Edits to a nanobody against an RNA polymerase sigma factor

The target is an RNA polymerase sigma factor from Hyphomicrobiales.

Target sequence: MTSETARRRFTELVLPHLDDAYSLARWLAGATDAEDIVQDACMRALKALEGTSVESPRAWLLSIVRNAAYTWLAKNRPHAVILAGGAEDAEAHPSALNTLAAPSPEASLIEAADHMSVTTAIDELPLPFKETLVMREVNGLCYRDIAEATGVPIGTVMSRLARARALLVSKLGTAQ

Starting nanobody, numbered sequentially along the chain: EVQLVESGGGLVQAGGSLRLSCVASGINISNHRLAWYRQPPGNERDWVATIFRKLTFYADSVKGRFTVSRDNAKNTLYLQMNSLEPEDTATYYCWDLESDIWGQGTLVTVSS

Predicted starting complex, target first:
């Protein structure tokens, strides 16, 4: 029966990842609209899965949340979408990307004690770098799952993480 | 000690209503993923409803008849059950995903 299938899909595919979905939506679109975005994304996910299976439920759900958040941003904060395009254009110019060294292990730390300044620094990142950092550091996705959720090659995920961490180090070093 | 304690179960006639409560102690459940499950006699435990922040989700069999809610001040999860049917007869459990703790259950019997 379809209700039994829907219950199993919810408990296996959505419920374990609801907090990850909320965290991503909150970082991408802000706390005010995050819950509506997640509710809509989860309902779309459940309908899309009637009769199909999912190999990587967390990454798959987060891709749907990401898409819902981008749709919301395109309608409500189009300037953020324009800035995301500018960041992607900078990636197409290797010399701009080559100005950043790979972050050291210490540079990737985000500590709870500095939550307010870290939160502001993450919030200010361009969307492609912010989403990649959040998926890695907040959601805990591996590189392959981030690549799947964002639709970019793993090499792009790695370069975006390096750039995001370098930007955070710069911002946190000047924030006092 | 972390505990979840359900109450409010009992015998009710078809078409009636019950409100189940689940009181948490030893943890603050305000931002937790919370769920109601039920186990009909001789059957497996079935998911009924979930609440996380303002997000609510329901099994199709109870949608429109059951409402899950939470009172953060009382650290309590509720399940309002209306238009009860004999098929709703089960032991009802609350579950906190973050701590992976279940209540002891409360029996609901719906007579025809």
């Amino acid at each position: 029966m379809t209700s039994e299938t829907a219950r199993r899909r919810f408990t296996e595919l959505v419920l374990p990842h609801l907090d990850d979905a909320y965290s991503l939506a909150r970082w991408l679109a802000g706390a005010t609209d995050a819950e509506d975005i997640v509710q809509d994304a989860c309902m779309r996910a459940l309908k899309a899965l009637e009769g199909t299976s999912v190999e990587s439920p967390r990454a798959w759900l987060l891709s749907i949340v990401r898409n819902a958040a981008y749709t919301w941003l395109a309608k409500n904060r189009p300037h953020a979408v324009i800035l995301a395009g500018g960041a992607e254009d900078a990636e197409a110019h290797p010399s701009a990307l080559n100005t950043l060294a790979a972050p050291s292990p210490e540079a990737s730390l985000i500590e709870a004690a500095d939550h307010m300044s870290v939160t502001t620094a993450i919030d200010e990142l361009p969307l492609p770098f912010k989403e990649t950092l959040v998926m890695r550091e907040v959601n805990g996705l591996c590189y392959r799952d981030i690549a799947e959720a964002t639709g970019v090659p793993i090499g792009t995920v790695m370069s975006r993480l390096a750039r995001a961490r370098a930007l955070l180090v710069s911002k946190l070093g000047t924030a006092q | 000690e972390v505990q979840l304690v359900e109450s409010g179960g009992g015998l009710v006639q078809a078409g009636g209503s019950l409100r189940l409560s689940c009181v948490a102690s030893g943890i603050n459940i305000s931002n937790h993923r919370l769920a109601w499950y039920r186990q009909p006699p001789g059957n497996e435990r079935d998911w009924v409803a979930t609440i996380f922040r303002k997000l609510t989700f329901y099994a199709d069999s109870v949608k429109g008849r059951f409402t899950v809610s939470r009172d953060n001040a009382k650290n309590t999860l509720y399940l309002q059950m209306n238009s009860l049917e004999p098929e709703d007869t089960a032991t009802y459990y609350c579950w906190d995903l973050e701590s992976d703790i279940w209540g002891q259950g409360t029996l609901v019997t719906v007579s025809s």

All structures and binding effects described here are computed predictions, not measurements.

The first variant puts serine in place of the binder's Arg53, in CDR2, and is a much poorer predicted binder than the starting design. Arg53 lies against the target's Tyr22, whereas the variant cannot be placed reliably on the target. Serine is probably too short to cover that aromatic ring.

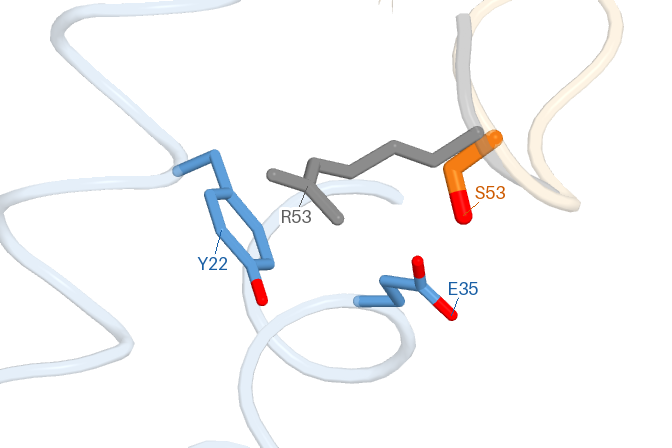
Serine (orange, new) in place of Arg53 (gray, old), overlaid on the earlier pose, with target Tyr22 and Glu35 in blue. These views use one predicted model apiece and draw its polar contacts as dashes; the discussion ignores those that don't recur across predictions.

Tryptophan in place of Phe57, also in CDR2, makes a much poorer predicted binder. Phe57 sits among the target's Phe10, Leu18, Gln39 and Cys42, a largely nonpolar patch. No dependable pose emerges with tryptophan, whose double ring may be too large for the site.

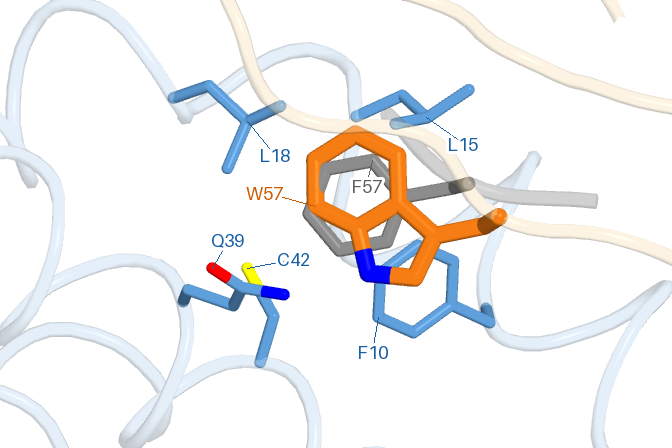
Tryptophan in place of Phe57, with target Phe10, Leu15, Leu18, Gln39 and Cys42.

With tyrosine in place of CDR2's Leu55, the nanobody is a far poorer predicted binder. Leucine rests against the target's helical residues Glu35, Val38 and Gln39. The variant's placement is uncertain, perhaps because a broad, rigid ring fits badly along this helix.

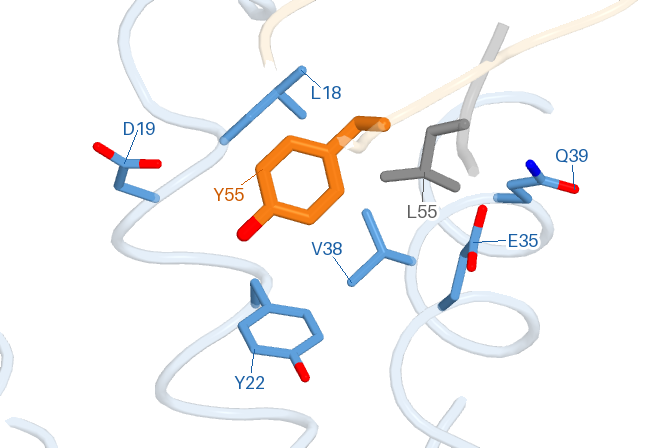
Tyrosine in place of Leu55, with target Leu18, Asp19, Tyr22, Glu35, Val38 and Gln39.

The next variant combines lysine in place of Arg33 in CDR1 with serine in place of Lys54 and methionine in place of Leu55 in CDR2. It is a better predicted binder and becomes the running best. Lys33 keeps arginine's salt bridge to the target's Asp19 and its hydrogen bond to the Pro16 backbone, though not the one to Leu15. Ser54 only grazes target Glu35, which Lys54 lay against. The flexible Met55 retains leucine's contacts and also reaches target Tyr22. This comparison cannot assign the gain to any one edit.

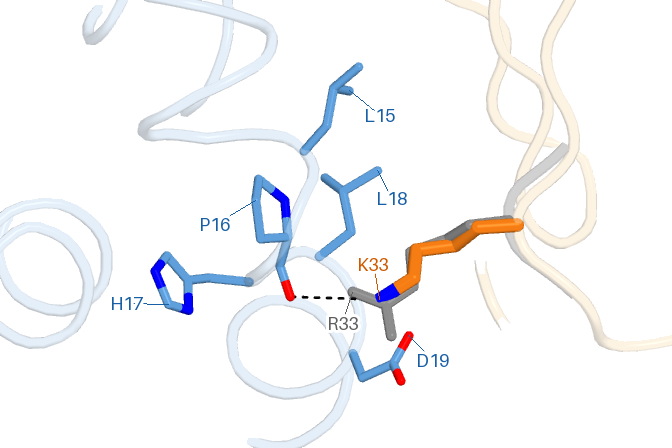
Lysine in place of Arg33, with target Leu15, Pro16, His17, Leu18 and Asp19.

Tyrosine in place of Leu97, in CDR3, gives a better predicted binder and is carried forward. Leucine has no lasting contact with the target, while tyrosine just brushes its Leu15. Meanwhile the binder's Phe57 loses touch with target Gln39. The longer aromatic side chain may help cover nonpolar surface, though so light a contact is thin evidence.

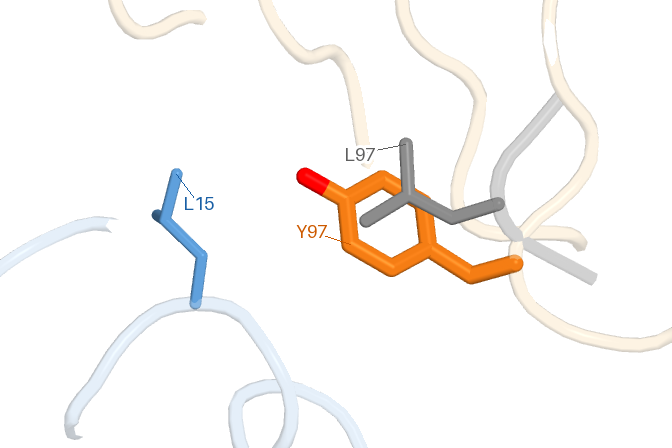
Tyrosine in place of Leu97, with target Leu15.

Arginine in place of His32, in CDR1, yields a better predicted binder, so it joins the running best. Neither side chain is in sustained contact with the target, and the contacts leave the gain unexplained.

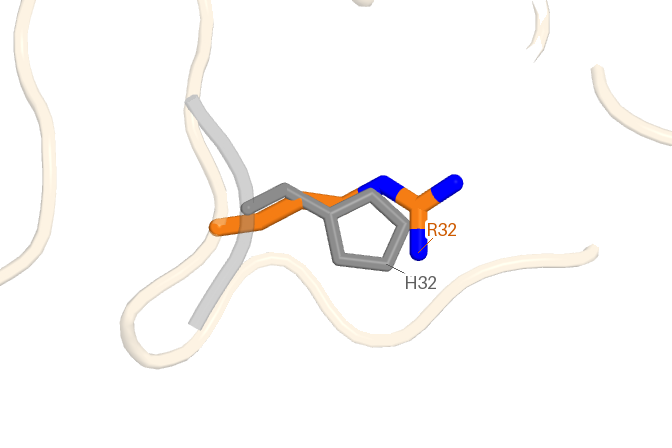
Arginine in place of His32, with no target residue near enough to draw.

A variant with tyrosine in place of Phe57 is a poorer predicted binder. In the running best, Phe57 nestles among the target's Phe10, Leu15, Leu18 and Cys42. Tyrosine keeps all of these and adds a hydrogen bond to Gln39. Burying a hydroxyl in such nonpolar surroundings may cost more than that bond returns.

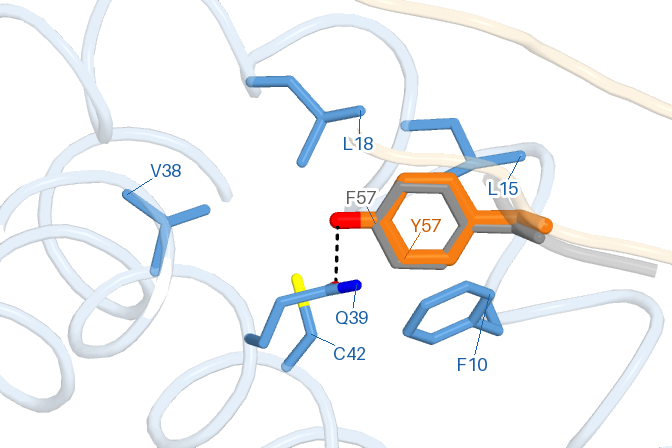
Tyrosine in place of Phe57, with target Phe10, Leu15, Leu18, Val38, Gln39 and Cys42.

Asparagine in place of CDR2's Thr50, arginine in place of Phe57 and phenylalanine in place of Tyr97 together make a much poorer predicted binder. In the running best, Thr50 skims the target's Leu15, and Tyr97 now lies against both Leu15 and Pro16. The variant has no trustworthy pose. A charge in Phe57's nonpolar site is a plausible cause, but the edits are not separated here.

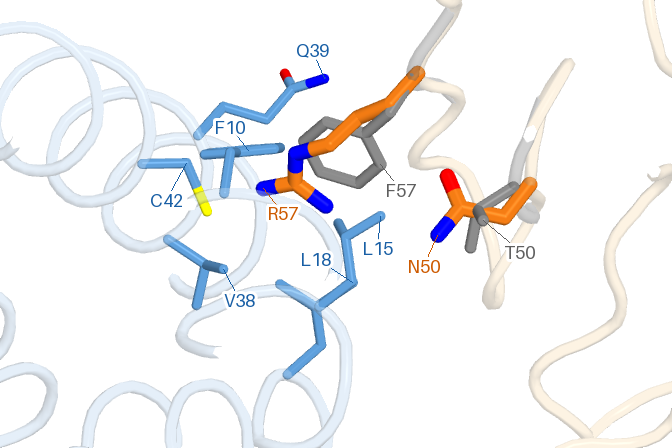
Arginine in place of Phe57 and asparagine in place of Thr50, overlaid on the earlier pose, with target Phe10, Leu15, Leu18, Val38, Gln39 and Cys42.

Valine in place of Thr56, in CDR2, leaves predicted binding about the same, and the running best keeps threonine. Thr56 has only a glancing contact with the target's Gln39, and valine has no persistent one. The threonine hydroxyl seems to matter little at this peripheral position.

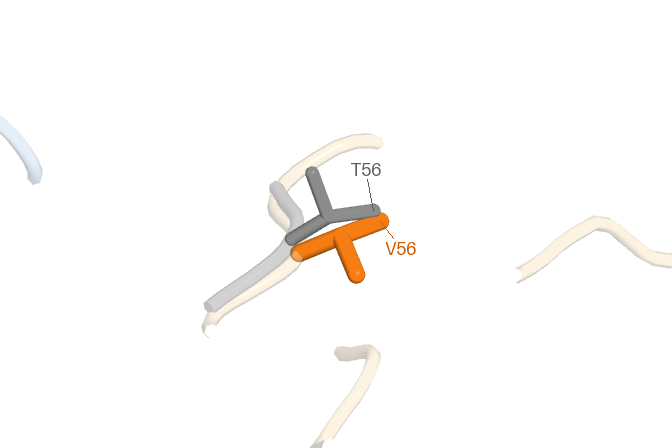
Valine in place of Thr56, with no target residue near enough to draw.

Next come arginine in place of Lys33, glutamate in place of Arg53 and glutamate in place of Tyr97. The result is a far poorer predicted binder. In the running best, Lys33 hydrogen bonds to the backbone of the target's Leu15 and Pro16, touches Leu18 and pairs with Asp19. The variant cannot be positioned with any certainty. Its glutamates bring negative charge toward an acidic surface and replace the side chains covering target Tyr22, Leu15 and Pro16, but any of the edits could contribute.

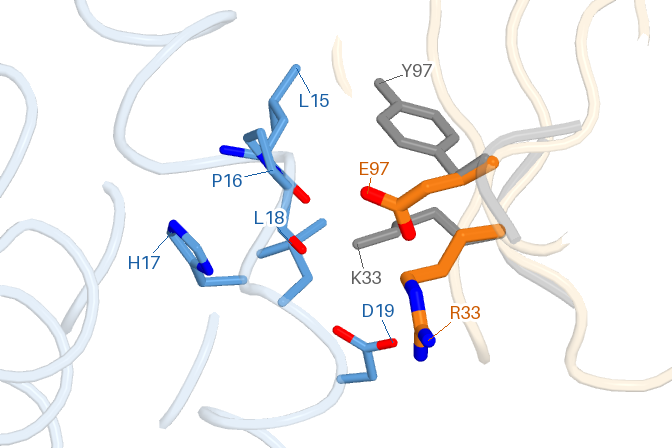
Arginine in place of Lys33 and glutamate in place of Tyr97, overlaid on the earlier pose, with target Leu15, Pro16, His17, Leu18 and Asp19.

Leucine in place of Phe57 produces a much poorer predicted binder. It holds the target's Leu18 and Cys42 and picks up Gln39, but loses Phe10 and Leu15. The binder's Lys33 also loses its hydrogen bond to target Pro16. In the framework, Trp47 shifts from target Thr11 and Leu15 to Phe10, while Tyr37 and Asp46 gain contacts with target Thr11 and Arg7, respectively. Leucine apparently underfills the site and lets the interface slip, so nonpolar character alone seems insufficient.

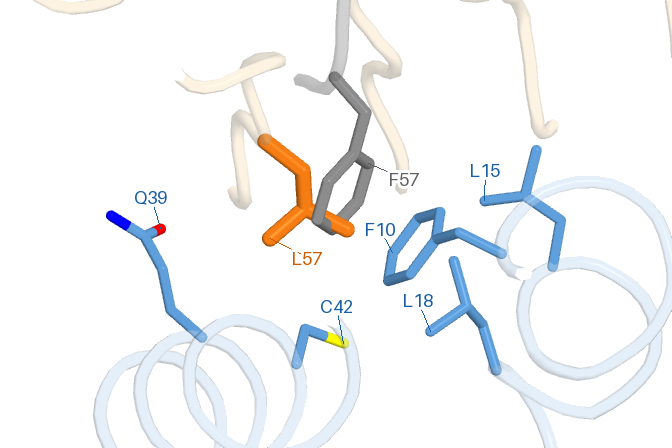
Leucine in place of Phe57, with target Phe10, Leu15, Leu18, Gln39 and Cys42.

With lysine in place of Arg53, valine in place of Ser54 and threonine in place of Phe57, the nanobody is a far poorer predicted binder. Its placement on the target is unresolved. Valine cannot make the side-chain hydrogen bond that Ser54 forms with target Glu35 in the running best, lysine lacks arginine's flat end to lay against Tyr22, and threonine is much smaller than phenylalanine. Their separate costs are unknown.

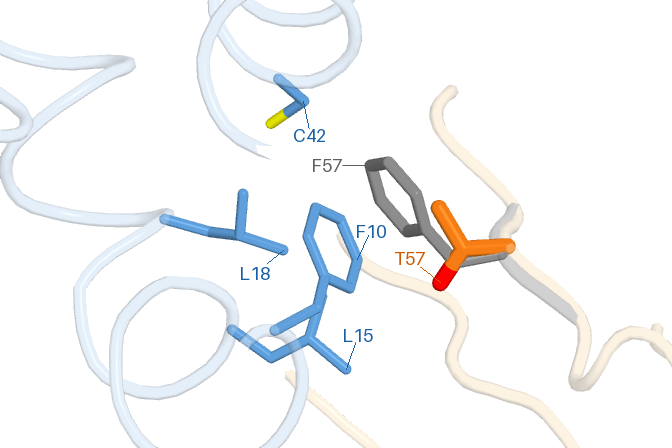
Threonine in place of Phe57, overlaid on the earlier pose, with target Phe10, Leu15, Leu18 and Cys42.

Arginine in place of Lys33, this time alone, makes a poorer predicted binder. It keeps the backbone hydrogen bonds to the target's Leu15 and Pro16 but loses the Asp19 salt bridge and leans on Leu15 instead of Leu18. The binder's Trp47 again trades Thr11 and Leu15 for Phe10, its Met55 leaves Gln39, and its Glu44 comes near the like-charged target Glu4. Arginine does reach Asp19 in the starting design, so lysine's advantage may lie in fitting the interface as it now stands.

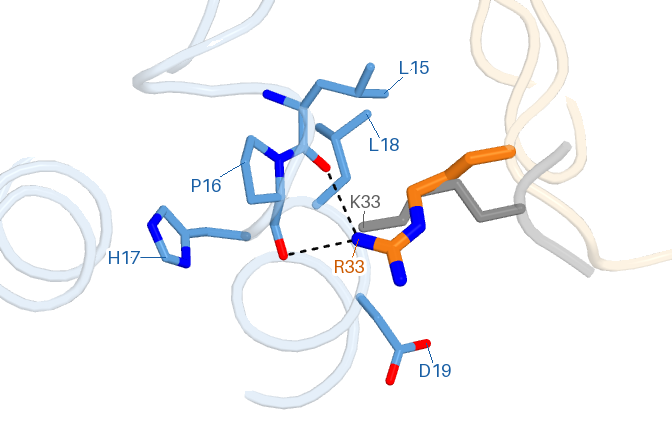
Arginine in place of Lys33, with target Leu15, Pro16, His17, Leu18 and Asp19.

The variant with methionine in place of Phe52, in CDR2, is a much poorer predicted binder. Phe52 spans the target's Leu18, Asp19 and Tyr22, and no reliable pose is found with methionine. A flexible chain probably cannot supply the flat surface that the ring presents to this helix.

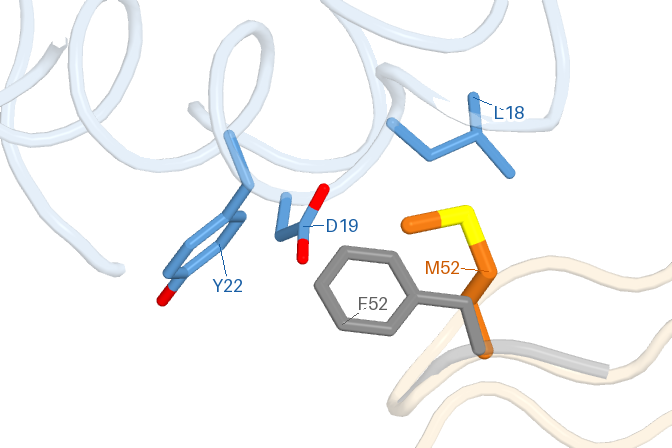
Methionine in place of Phe52, overlaid on the earlier pose, with target Leu18, Asp19 and Tyr22.

Isoleucine in place of Lys33, methionine in place of Arg53 and isoleucine in place of Phe57 give a far poorer predicted binder. Where it would sit is unclear. Isoleucine at 33 can form neither lysine's salt bridge nor its hydrogen bonds, and the other edits remove flat groups facing the target's Tyr22 and Phe10. No single edit can be blamed.

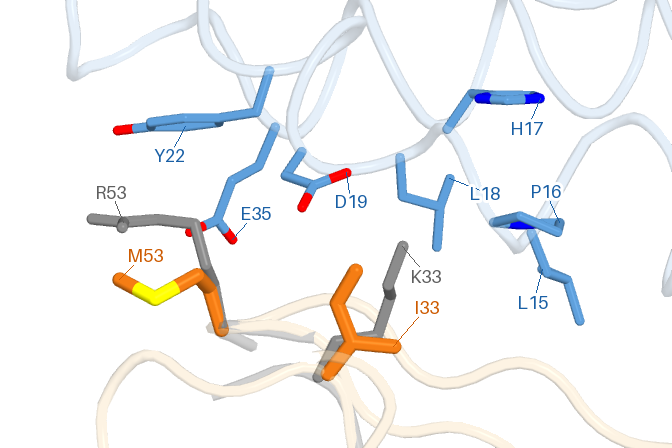
Isoleucine in place of Lys33 and methionine in place of Arg53, overlaid on the earlier pose, with target Leu15, Pro16, His17, Leu18, Asp19, Tyr22 and Glu35.

Phenylalanine in place of Tyr97, on its own, is neither a better nor a poorer predicted binder, and tyrosine stays. The ring still meets the target's Leu15 but no longer Pro16, while the binder's Trp47 gains Phe10 and its Phe57 gains Gln39. The hydroxyl appears dispensable, which suggests that the earlier loss with this edit came from the accompanying changes at 50 and 57.

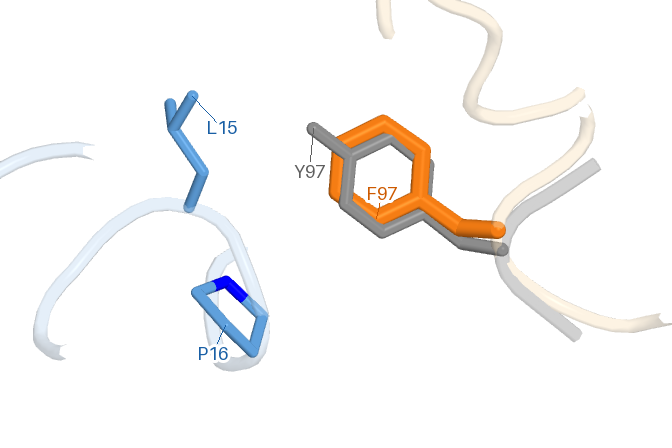
Phenylalanine in place of Tyr97, with target Leu15 and Pro16.

Lysine in place of Ser54 makes an essentially equal predicted binder, and serine is retained. Serine hydrogen bonds to the target's Glu35, whereas lysine rests against it without a salt bridge. Either contact seems adequate, so serine is unlikely to account for the earlier gain it was part of.

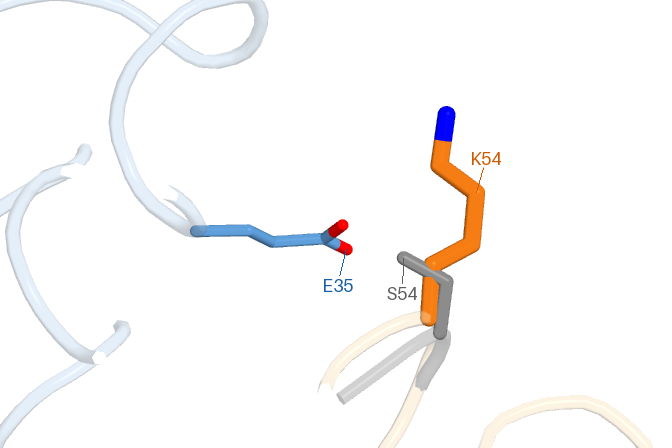
Lysine in place of Ser54, with target Glu35.

The best design overall carries Arg32, Lys33, Ser54, Met55 and Tyr97. It is a much better predicted binder than the starting nanobody, and its interface is modelled with confidence.

Final sequence: EVQLVESGGGLVQAGGSLRLSCVASGINISNRKLAWYRQPPGNERDWVATIFRSMTFYADSVKGRFTVSRDNAKNTLYLQMNSLEPEDTATYYCWDYESDIWGQGTLVTVSS

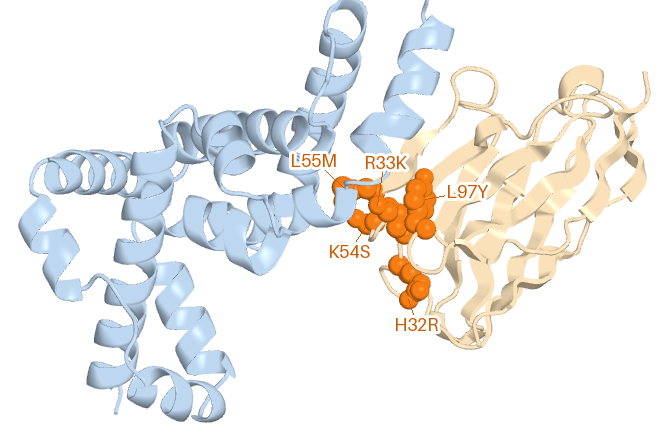
The final complex, with the target in pale blue, the binder in pale orange and side chains that differ from the start as orange spheres.

Against this target, the predictions favor a closely fitted aromatic core. Binder position 57 needs phenylalanine among the target's Phe10, Leu15, Leu18 and Cys42, and position 52 favors phenylalanine across Leu18, Asp19 and Tyr22. Around that core they favor lysine at 33 for Asp19 and the Leu15 and Pro16 backbone, arginine at 53 against Tyr22, an aliphatic side chain such as methionine at 55 along Glu35, Val38 and Gln39, and an aromatic ring at 97 by Leu15. Arginine at 32 helps for unclear reasons. The framework's Asp46 pairs with target Arg7 and its Trp47 covers Arg7, Thr11 and Leu15, though neither is tested by an edit. Position 54 accepts serine or lysine, and 56 threonine or valine. The predictions argue against a larger, smaller or more polar side chain at 57, methionine at 52, serine at 53, tyrosine at 55 and a return to arginine at 33.